The target is a glycosyltransferase from asterids.

Target sequence: MTISRQGKKQKVLMFPWLGHGHISPFLELAKKLNNTNLFDIYLCSTPANVSSIKKPLANDGSLAVRFIELHLRELPDLPPHLHTTNGLPLHLMPTLKKAFDKASPKFSRILEELQPDLLIYDLIQH

Starting nanobody (VHH) sequence, numbered sequentially: QVQLQESGGGLVQAGGSLRLSCAASGSISSAILMGWYRQAPGKQREFVAISIAGIERYAGSVKGRFTISRDNAKNTVYLQMNSLEPEDTAVYYCNVYLGGRDYWGQGTQVTVSA

Co-folded model of the target and the binder:
């Protein structure tokens, strides 16, 4: 008998946009991939989003997703708790997008350290 | 909404081959994940094959014998099953994950006789 079932799982990094409407479909996909037992799932988002996501996952118990926090630059009118589209005043959306775009070097470092086999992301990302 | 219809199942002797087809009622070209699952009597539905973003993975029991593929022009997903064994006997289900939703076919019976 080979030990192929104990072989290296492929790493999947999920990088949705910063709102629950974008994150929730990625979590459903993560559940499907976990059921195959062939993937290690990582989801990258801001600390604000990670905090709000962990509560439902703690209650589920069956979904194993590893979170990677992407820390955006703190701005006077965009403190860390507003690093999410959830409940964000509309006039701050361009500021959030700009902070997100400026995080590209930090995201690149995450890619280099993690070396995922598959990256799944939203089209509105750079 | 996408509807999936499987075909190509049937009775085959051990060592034989079958090709399952799964026709989709709409475009699946943007589907992130496509897969095949199976359920034998008295058992839970189990993973057989998936294709996600060009990465194909197979359950250990079918690796090297089964191949998943798709034809976007025909909106069809395939499962080529070679070197069939009696333990492959099951109802086979097509699955497509598209637009954040799961779609399932109704299943096709595959019976492999000794």
């Amino acid at each position: 008998m080979t030990i192929s079932r104990q072989g290296k799982k492929q790493k999947v990094l999920m990088f949705p946009w910063l709102g629950h409407g974008h994150i929730s479909p990625f979590l459903e996909l993560a559940k499907k991939l976990n059921n195959t037992n062939l993937f290690d799932i990582y989801l990258c988002s801001t600390p604000a989003n990670v905090s709000s996501i962990k509560k439902p996952l703690a209650n589920d118990g069956s979904l194993a997703v590893r979170f990677i926090e992407l820390h955006l630059r703190e701005l006077p009118d965009l403190p860390p708790h507003l690093h999410t589209t959830n409940g964000l005043p509309l006039h701050l959306m361009p500021t959030l997008k700009k902070a997100f775009d400026k995080a590209s070097p930090k995201f690149s470092r995450i890619l280099e350290e993690l070396q995922p086999d598959l990256l799944i992301y939203d089209l509105i990302q750079h | 909404q996408v509807q999936l219809q499987e075909s190509g199942g049937g009775l085959v002797q051990a060592g034989g081959s079958l090709r399952l087809s799964c026709a989709a009622s709409g475009s699946i070209s943007s589907a992130i994940l496509m897969g095949w699952y199976r359920q034998a009597p008295g058992k839970q539905r189990e993973f057989v094959a998936i294709s996600i973003a060009g990465i194909e993975r197979y359950a250990g029991s079918v690796k090297g014998r089964f191949t998943i593929s798709r034809d976007n022009a025909k909106n069809t997903v395939y499962l080529q099953m070679n070197s069939l064994e009696p333990e492959d006997t099951a109802v086979y289900y097509c699955n497509v994950y598209l637009g954040g939703r799961d779609y399932w076919g109704q299943g096709t019976q595959v019976t492999v006789s000794a």

All structures and outcomes here are computed predictions, not measurements of binding.

The first variant makes the edit I52L in the binder's CDR2 loop, where I52 sits against the target's hydrophobic L29, L33, F39 and L118. The result is a predicted loss, and the starting design remains the current lead. Leucine keeps the other contacts but no longer reaches target L29. Since the two side chains are equal in size, the fit probably depends on where they branch.

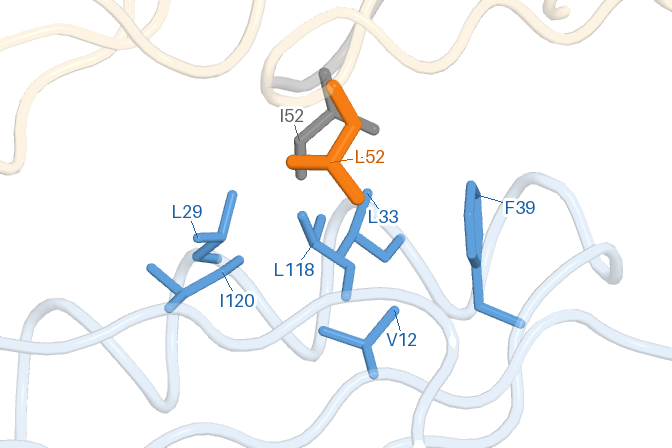
I52L beside target L29, L33, F39 and L118, with the old side chain gray, the new one orange and target residues blue. The close-ups each come from a single predicted structure, whose polar contacts are dashed; some don't hold up in repeat predictions, and the text doesn't count them.

A53W/D102Y places aromatic rings in two loops. In CDR2, A53 rests on target L118, while D102 in CDR3 forms a salt bridge with target K32. A large predicted loss follows. The variant has no reliable placement on the target, so its contacts are unknown. Tryptophan may be too bulky, and tyrosine cannot replace the negative charge, but the two effects cannot be separated.

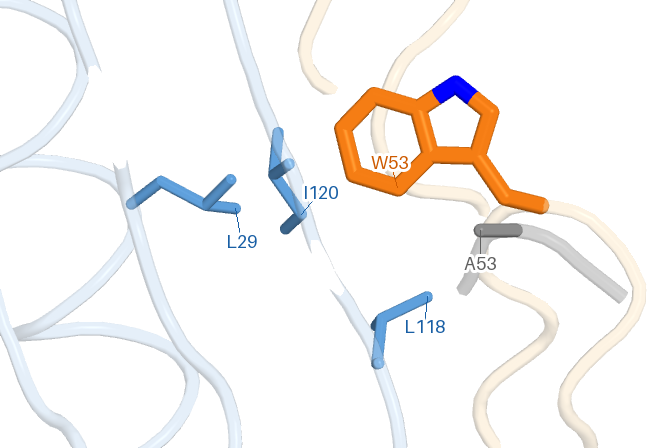
A53W laid onto the earlier design's pose, near target L29, L118 and I120.

Y97R replaces a CDR3 tyrosine that lies against target L29 and K32 and hydrogen-bonds to the backbone of target P25. This single edit brings a large predicted loss and leaves the binding mode uncertain. Arginine lacks the ring that covers this stretch of helix, and its positive charge would probably be unwelcome beside target K32.

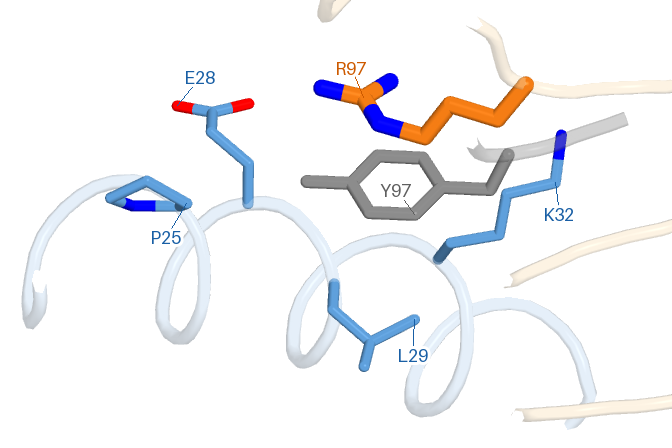
Y97R with target P25, E28, L29 and K32.

A53L enlarges the binder alanine that touches target L118. The prediction is essentially unchanged, and the edit is not kept. Leucine also meets target L118, while elsewhere binder L33 loses contact with target L29. Extra hydrophobic bulk at this position seems to offer no net benefit.

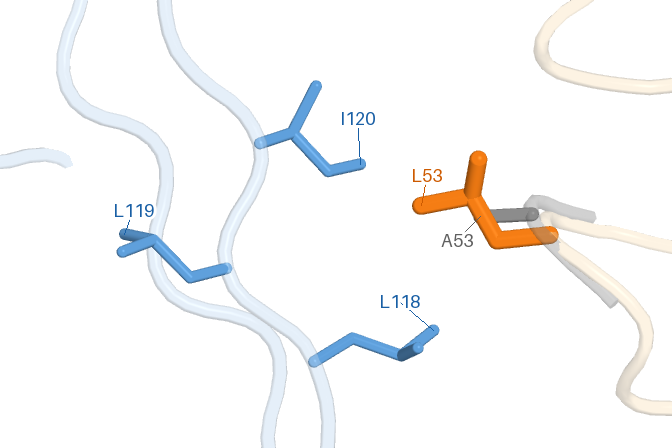
A53L near target L118, L119 and I120.

I55N/N95I makes one binder position polar and another hydrophobic. I55 in CDR2 contacts target L118, and N95 in CDR3 accepts a hydrogen bond from target K32. Together the edits give a predicted loss. Each new side chain still touches the same partner, but isoleucine cannot form the hydrogen bond. Binder L33 also parts from target K32, and binder A53 from target L118. The missing bond and the looser packing could both contribute.

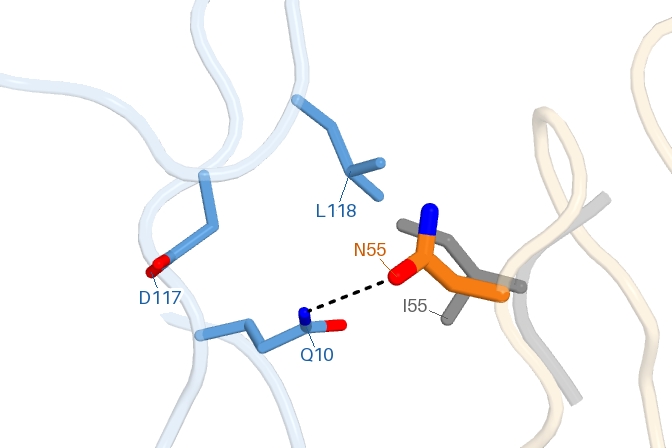
I55N with target Q10, D117 and L118.

In I32M/Y97E, the first edit alters a CDR1 residue that only grazes target L29 and I120, and the second removes the tyrosine lying along target P25, L29 and K32. The predicted loss is large, and no dependable model of the complex emerges. Glutamate might seem a natural partner for target K32, but it cannot supply an aromatic face. Given Y97R, removal of the tyrosine is the likelier cause, although I32M may share in it.

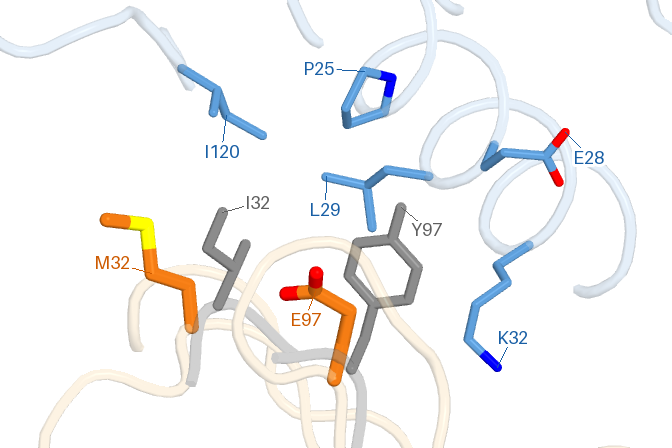
I32M/Y97E laid onto the earlier design's pose, with target P25, L29, K32 and I120.

I32Y/G100F adds rings at two lightly engaged binder positions: I32, near target L29 and I120, and G100 in CDR3, which brushes target P25. This variant shows a predicted loss. Its position on the target is too uncertain to assign contacts. Either ring might crowd the interface, since a light contact does not always mean there is room to fill.

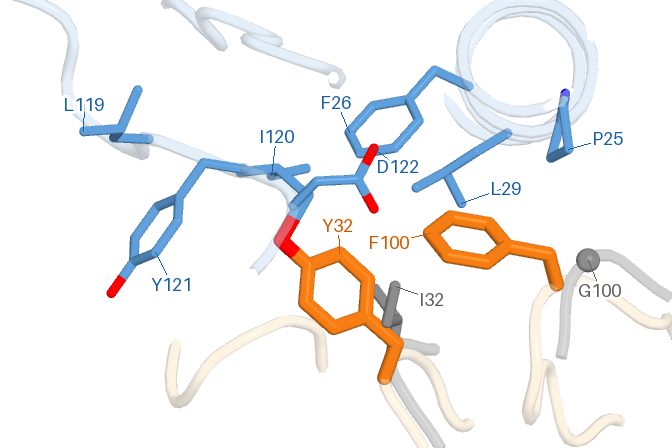
I32Y/G100F among target P25, F26, L29 and I120.

A53G removes the methyl group with which binder A53 touches target L118. The outcome is a predicted gain, and this variant becomes the current lead. Glycine makes only faint contact with target L118, so its own packing does not explain the gain. Its neighbours do shift: binder I52 now lies against target I120 in place of L29, and binder I55 against target Q10 and D117. A smaller, more flexible residue may let CDR2 settle more comfortably.

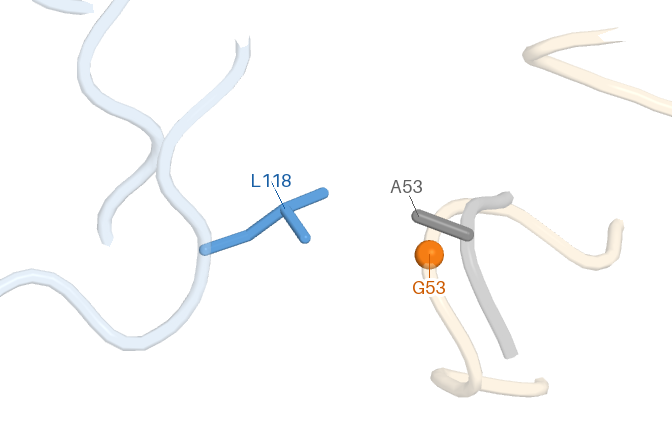
A53G beside target L118.

With A53G carried forward, G99L adds a side chain at a CDR3 position that has no consistent contact with the target. The prediction holds level, so the current lead stays. Leucine finds no lasting partner in this variant either, which probably explains why its hydrophobic surface adds nothing.

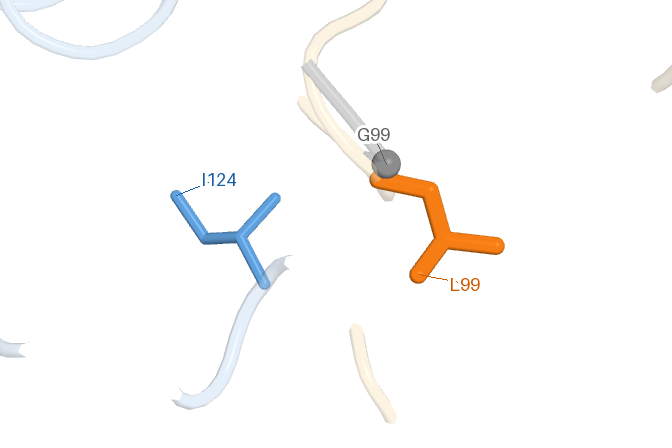
G99L with target I124.

G100M puts a long, flexible side chain on the next binder glycine, which just reaches target P25. Neither a gain nor a loss is predicted, and the edit is set aside. Methionine lies against target P25 and F26, but packing is lost between binder L33 and target L29, and between binder D102 and target K32. The new contacts may simply offset those given up.

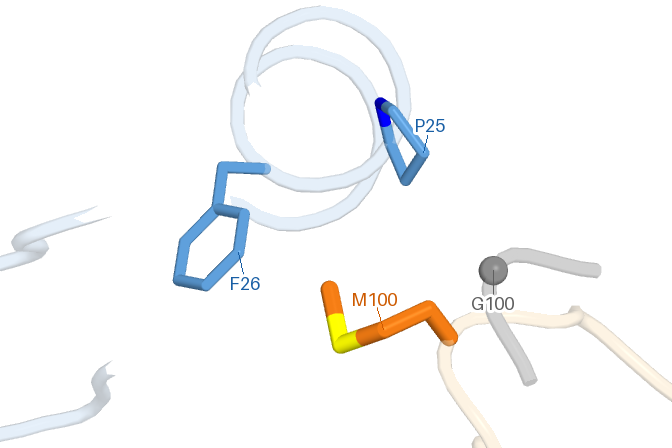
G100M beside target P25 and F26.

I52L/G99L combines two earlier edits. In the current lead, I52 nestles among target L33, F39, L118 and I120, while G99 has no regular partner. The pair produces a predicted loss. Binder L52 misses target I120 and binder L99 remains unengaged, although binder L33 picks up a contact with target L33. Because G99L alone is neutral on this lead, I52L is the probable cause.

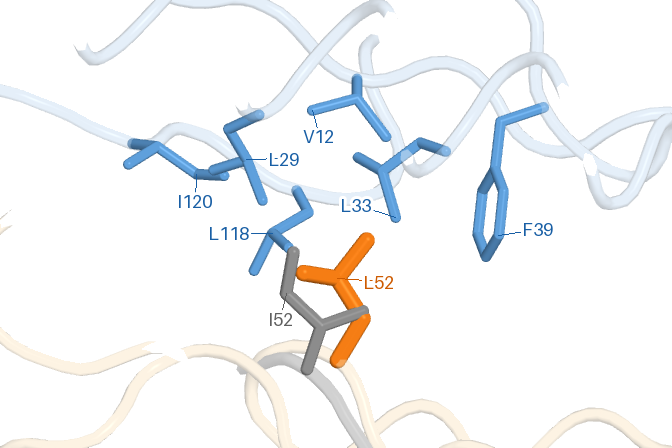
I52L among target L33, F39, L118 and I120.

Y58A strips the ring from a CDR2 tyrosine that only skims target L38. The predicted outcome is about the same, and the edit is not adopted. Alanine retains the marginal contact, and binder L33 gains one with target L33. Unlike binder Y97, this tyrosine appears to contribute little to the interface.

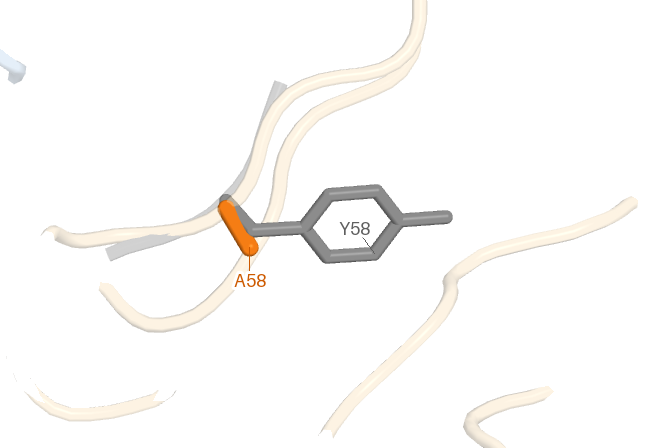
Y58A, with no target residue close enough to be drawn.

G54H introduces a polar ring at a CDR2 position with no stable target contact. The variant ties with the current lead in the prediction and does not replace it. Histidine does form a hydrogen bond to the backbone of target D117. Such a bond may barely repay the cost of displacing water and restricting the loop.

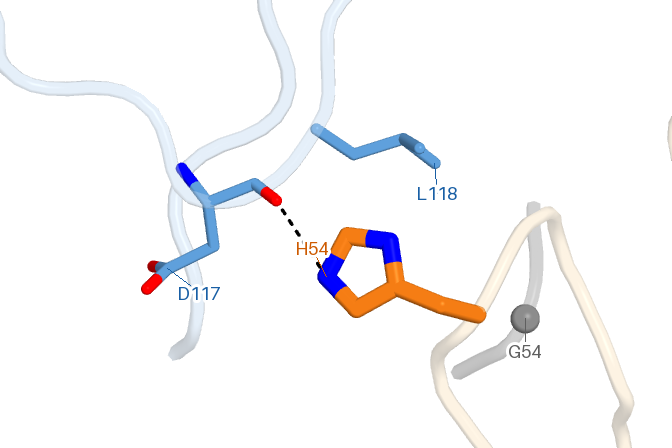
G54H near target D117 and L118.

S30R/I52L changes a CDR1 serine that makes no persistent contact, along with the isoleucine seated among target L33, F39, L118 and I120. A predicted loss results. Binder R30 finds no steady partner, and binder L52 again lacks target I120, even as binder L33 meets target L33. Like the earlier variants containing I52L, this one falls behind, which suggests that the hydrophobic patch selects for shape.

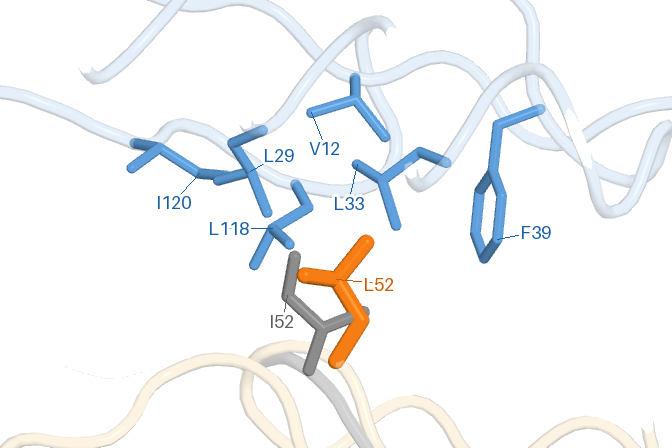
I52L surrounded by target L29, L33, F39, L118 and I120.

L33D/Y97I edits two binder residues that both lie against target L29 and K32: the CDR1 leucine, and the CDR3 tyrosine that also bonds to the backbone of target P25. The variant suffers a large predicted loss and cannot be placed on the target with confidence. Aspartate would bring a charge next to hydrophobic target L29, while isoleucine has neither the ring nor the hydroxyl of tyrosine. Either edit could be responsible, though the result agrees with the earlier replacements of Y97.

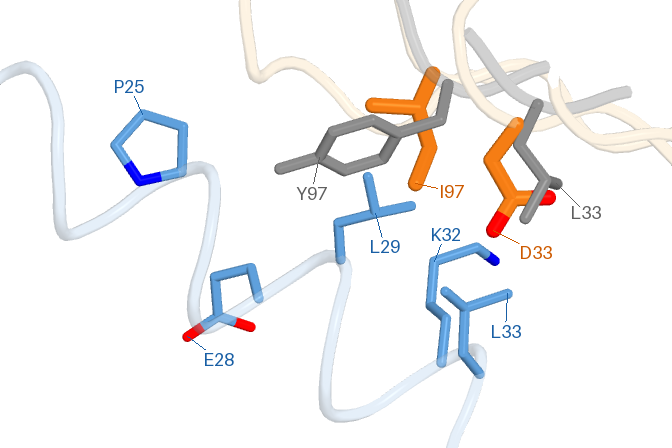
L33D/Y97I laid onto the earlier design's pose, with target P25, L29, K32 and L33.

I55V shortens by one carbon the CDR2 side chain that rests on target Q10 and D117. The edit leads to a predicted loss. Valine makes only glancing contact with target Q10 and L118. Both residues branch at the beta carbon, so the likely difference is the longer reach of isoleucine.

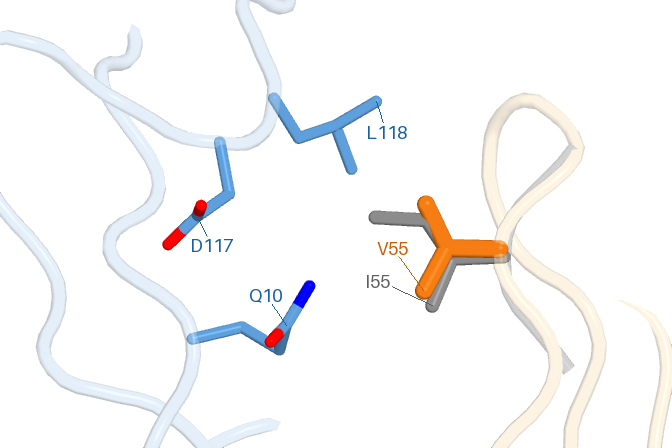
I55V with target Q10, D117 and L118.

G99L/R101S pairs the leucine edit with the removal of a long, positively charged side chain nearby in CDR3. In the current lead, neither G99 nor R101 touches the target consistently. The combination yields a predicted gain and becomes the current lead. Binder L99 now lies against target P25 and F26, while S101 has no regular partner. Binder D102 loses its packing with target K32 but keeps the salt bridge. Since G99L alone changes little, R101S may allow the loop to bring the leucine onto the helix. R101S is not tested alone, so it could also help in its own right.

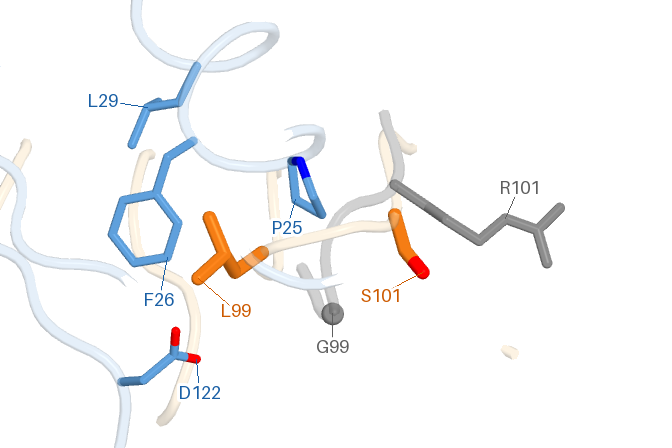
G99L/R101S near target P25, F26, L29 and D122.

The best design overall is A53G/G99L/R101S. It shows a large predicted gain over the starting nanobody, and its interface is modelled with moderate confidence.

Final sequence: QVQLQESGGGLVQAGGSLRLSCAASGSISSAILMGWYRQAPGKQREFVAISIGGIERYAGSVKGRFTISRDNAKNTVYLQMNSLEPEDTAVYYCNVYLLGSDYWGQGTQVTVSA

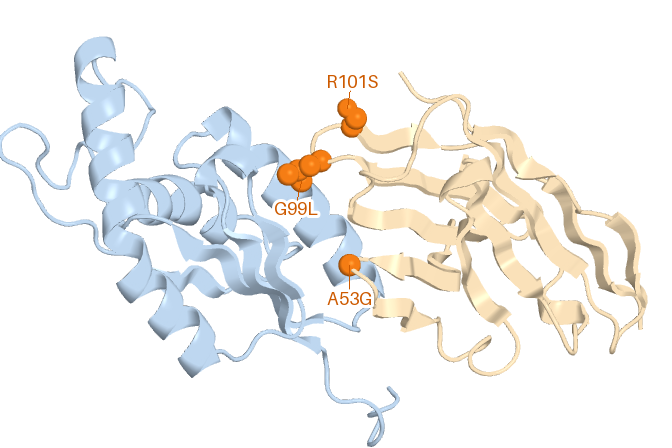
The final complex, with the target pale blue, the binder pale orange and the side chains that differ from the start as orange spheres.

The predictions favor a binder that covers the target's hydrophobic surface with closely fitting side chains. In CDR2, that means isoleucine at 52 against target L29, L33, F39, L118 and I120, glycine at 53, and the full reach of isoleucine at 55 toward target Q10 and D117. Along the target helix, they favor tyrosine at binder position 97, with its ring on target L29 and K32 and its hydrogen bond to target P25. Leucine at binder 99, when accompanied by serine at 101, extends the coverage to target P25 and F26.

The best design also keeps binder N95 and D102 as polar partners for target K32, and binder I32 and L33 as hydrophobic contacts, although these positions are changed only in paired edits. Binder F47, I50 and R57 complete the modelled interface at target T36, L38, F39 and Q10, but their preferences are untested. The predictions argue against replacing binder Y97, swapping I52 for leucine or shortening I55. Less directly, they also disfavor a negative charge at binder 33 and bulky rings at 32, 53, 100 or 102. An added contact at the edge of the interface, as with G54H or G100M, is not by itself enough for a predicted gain.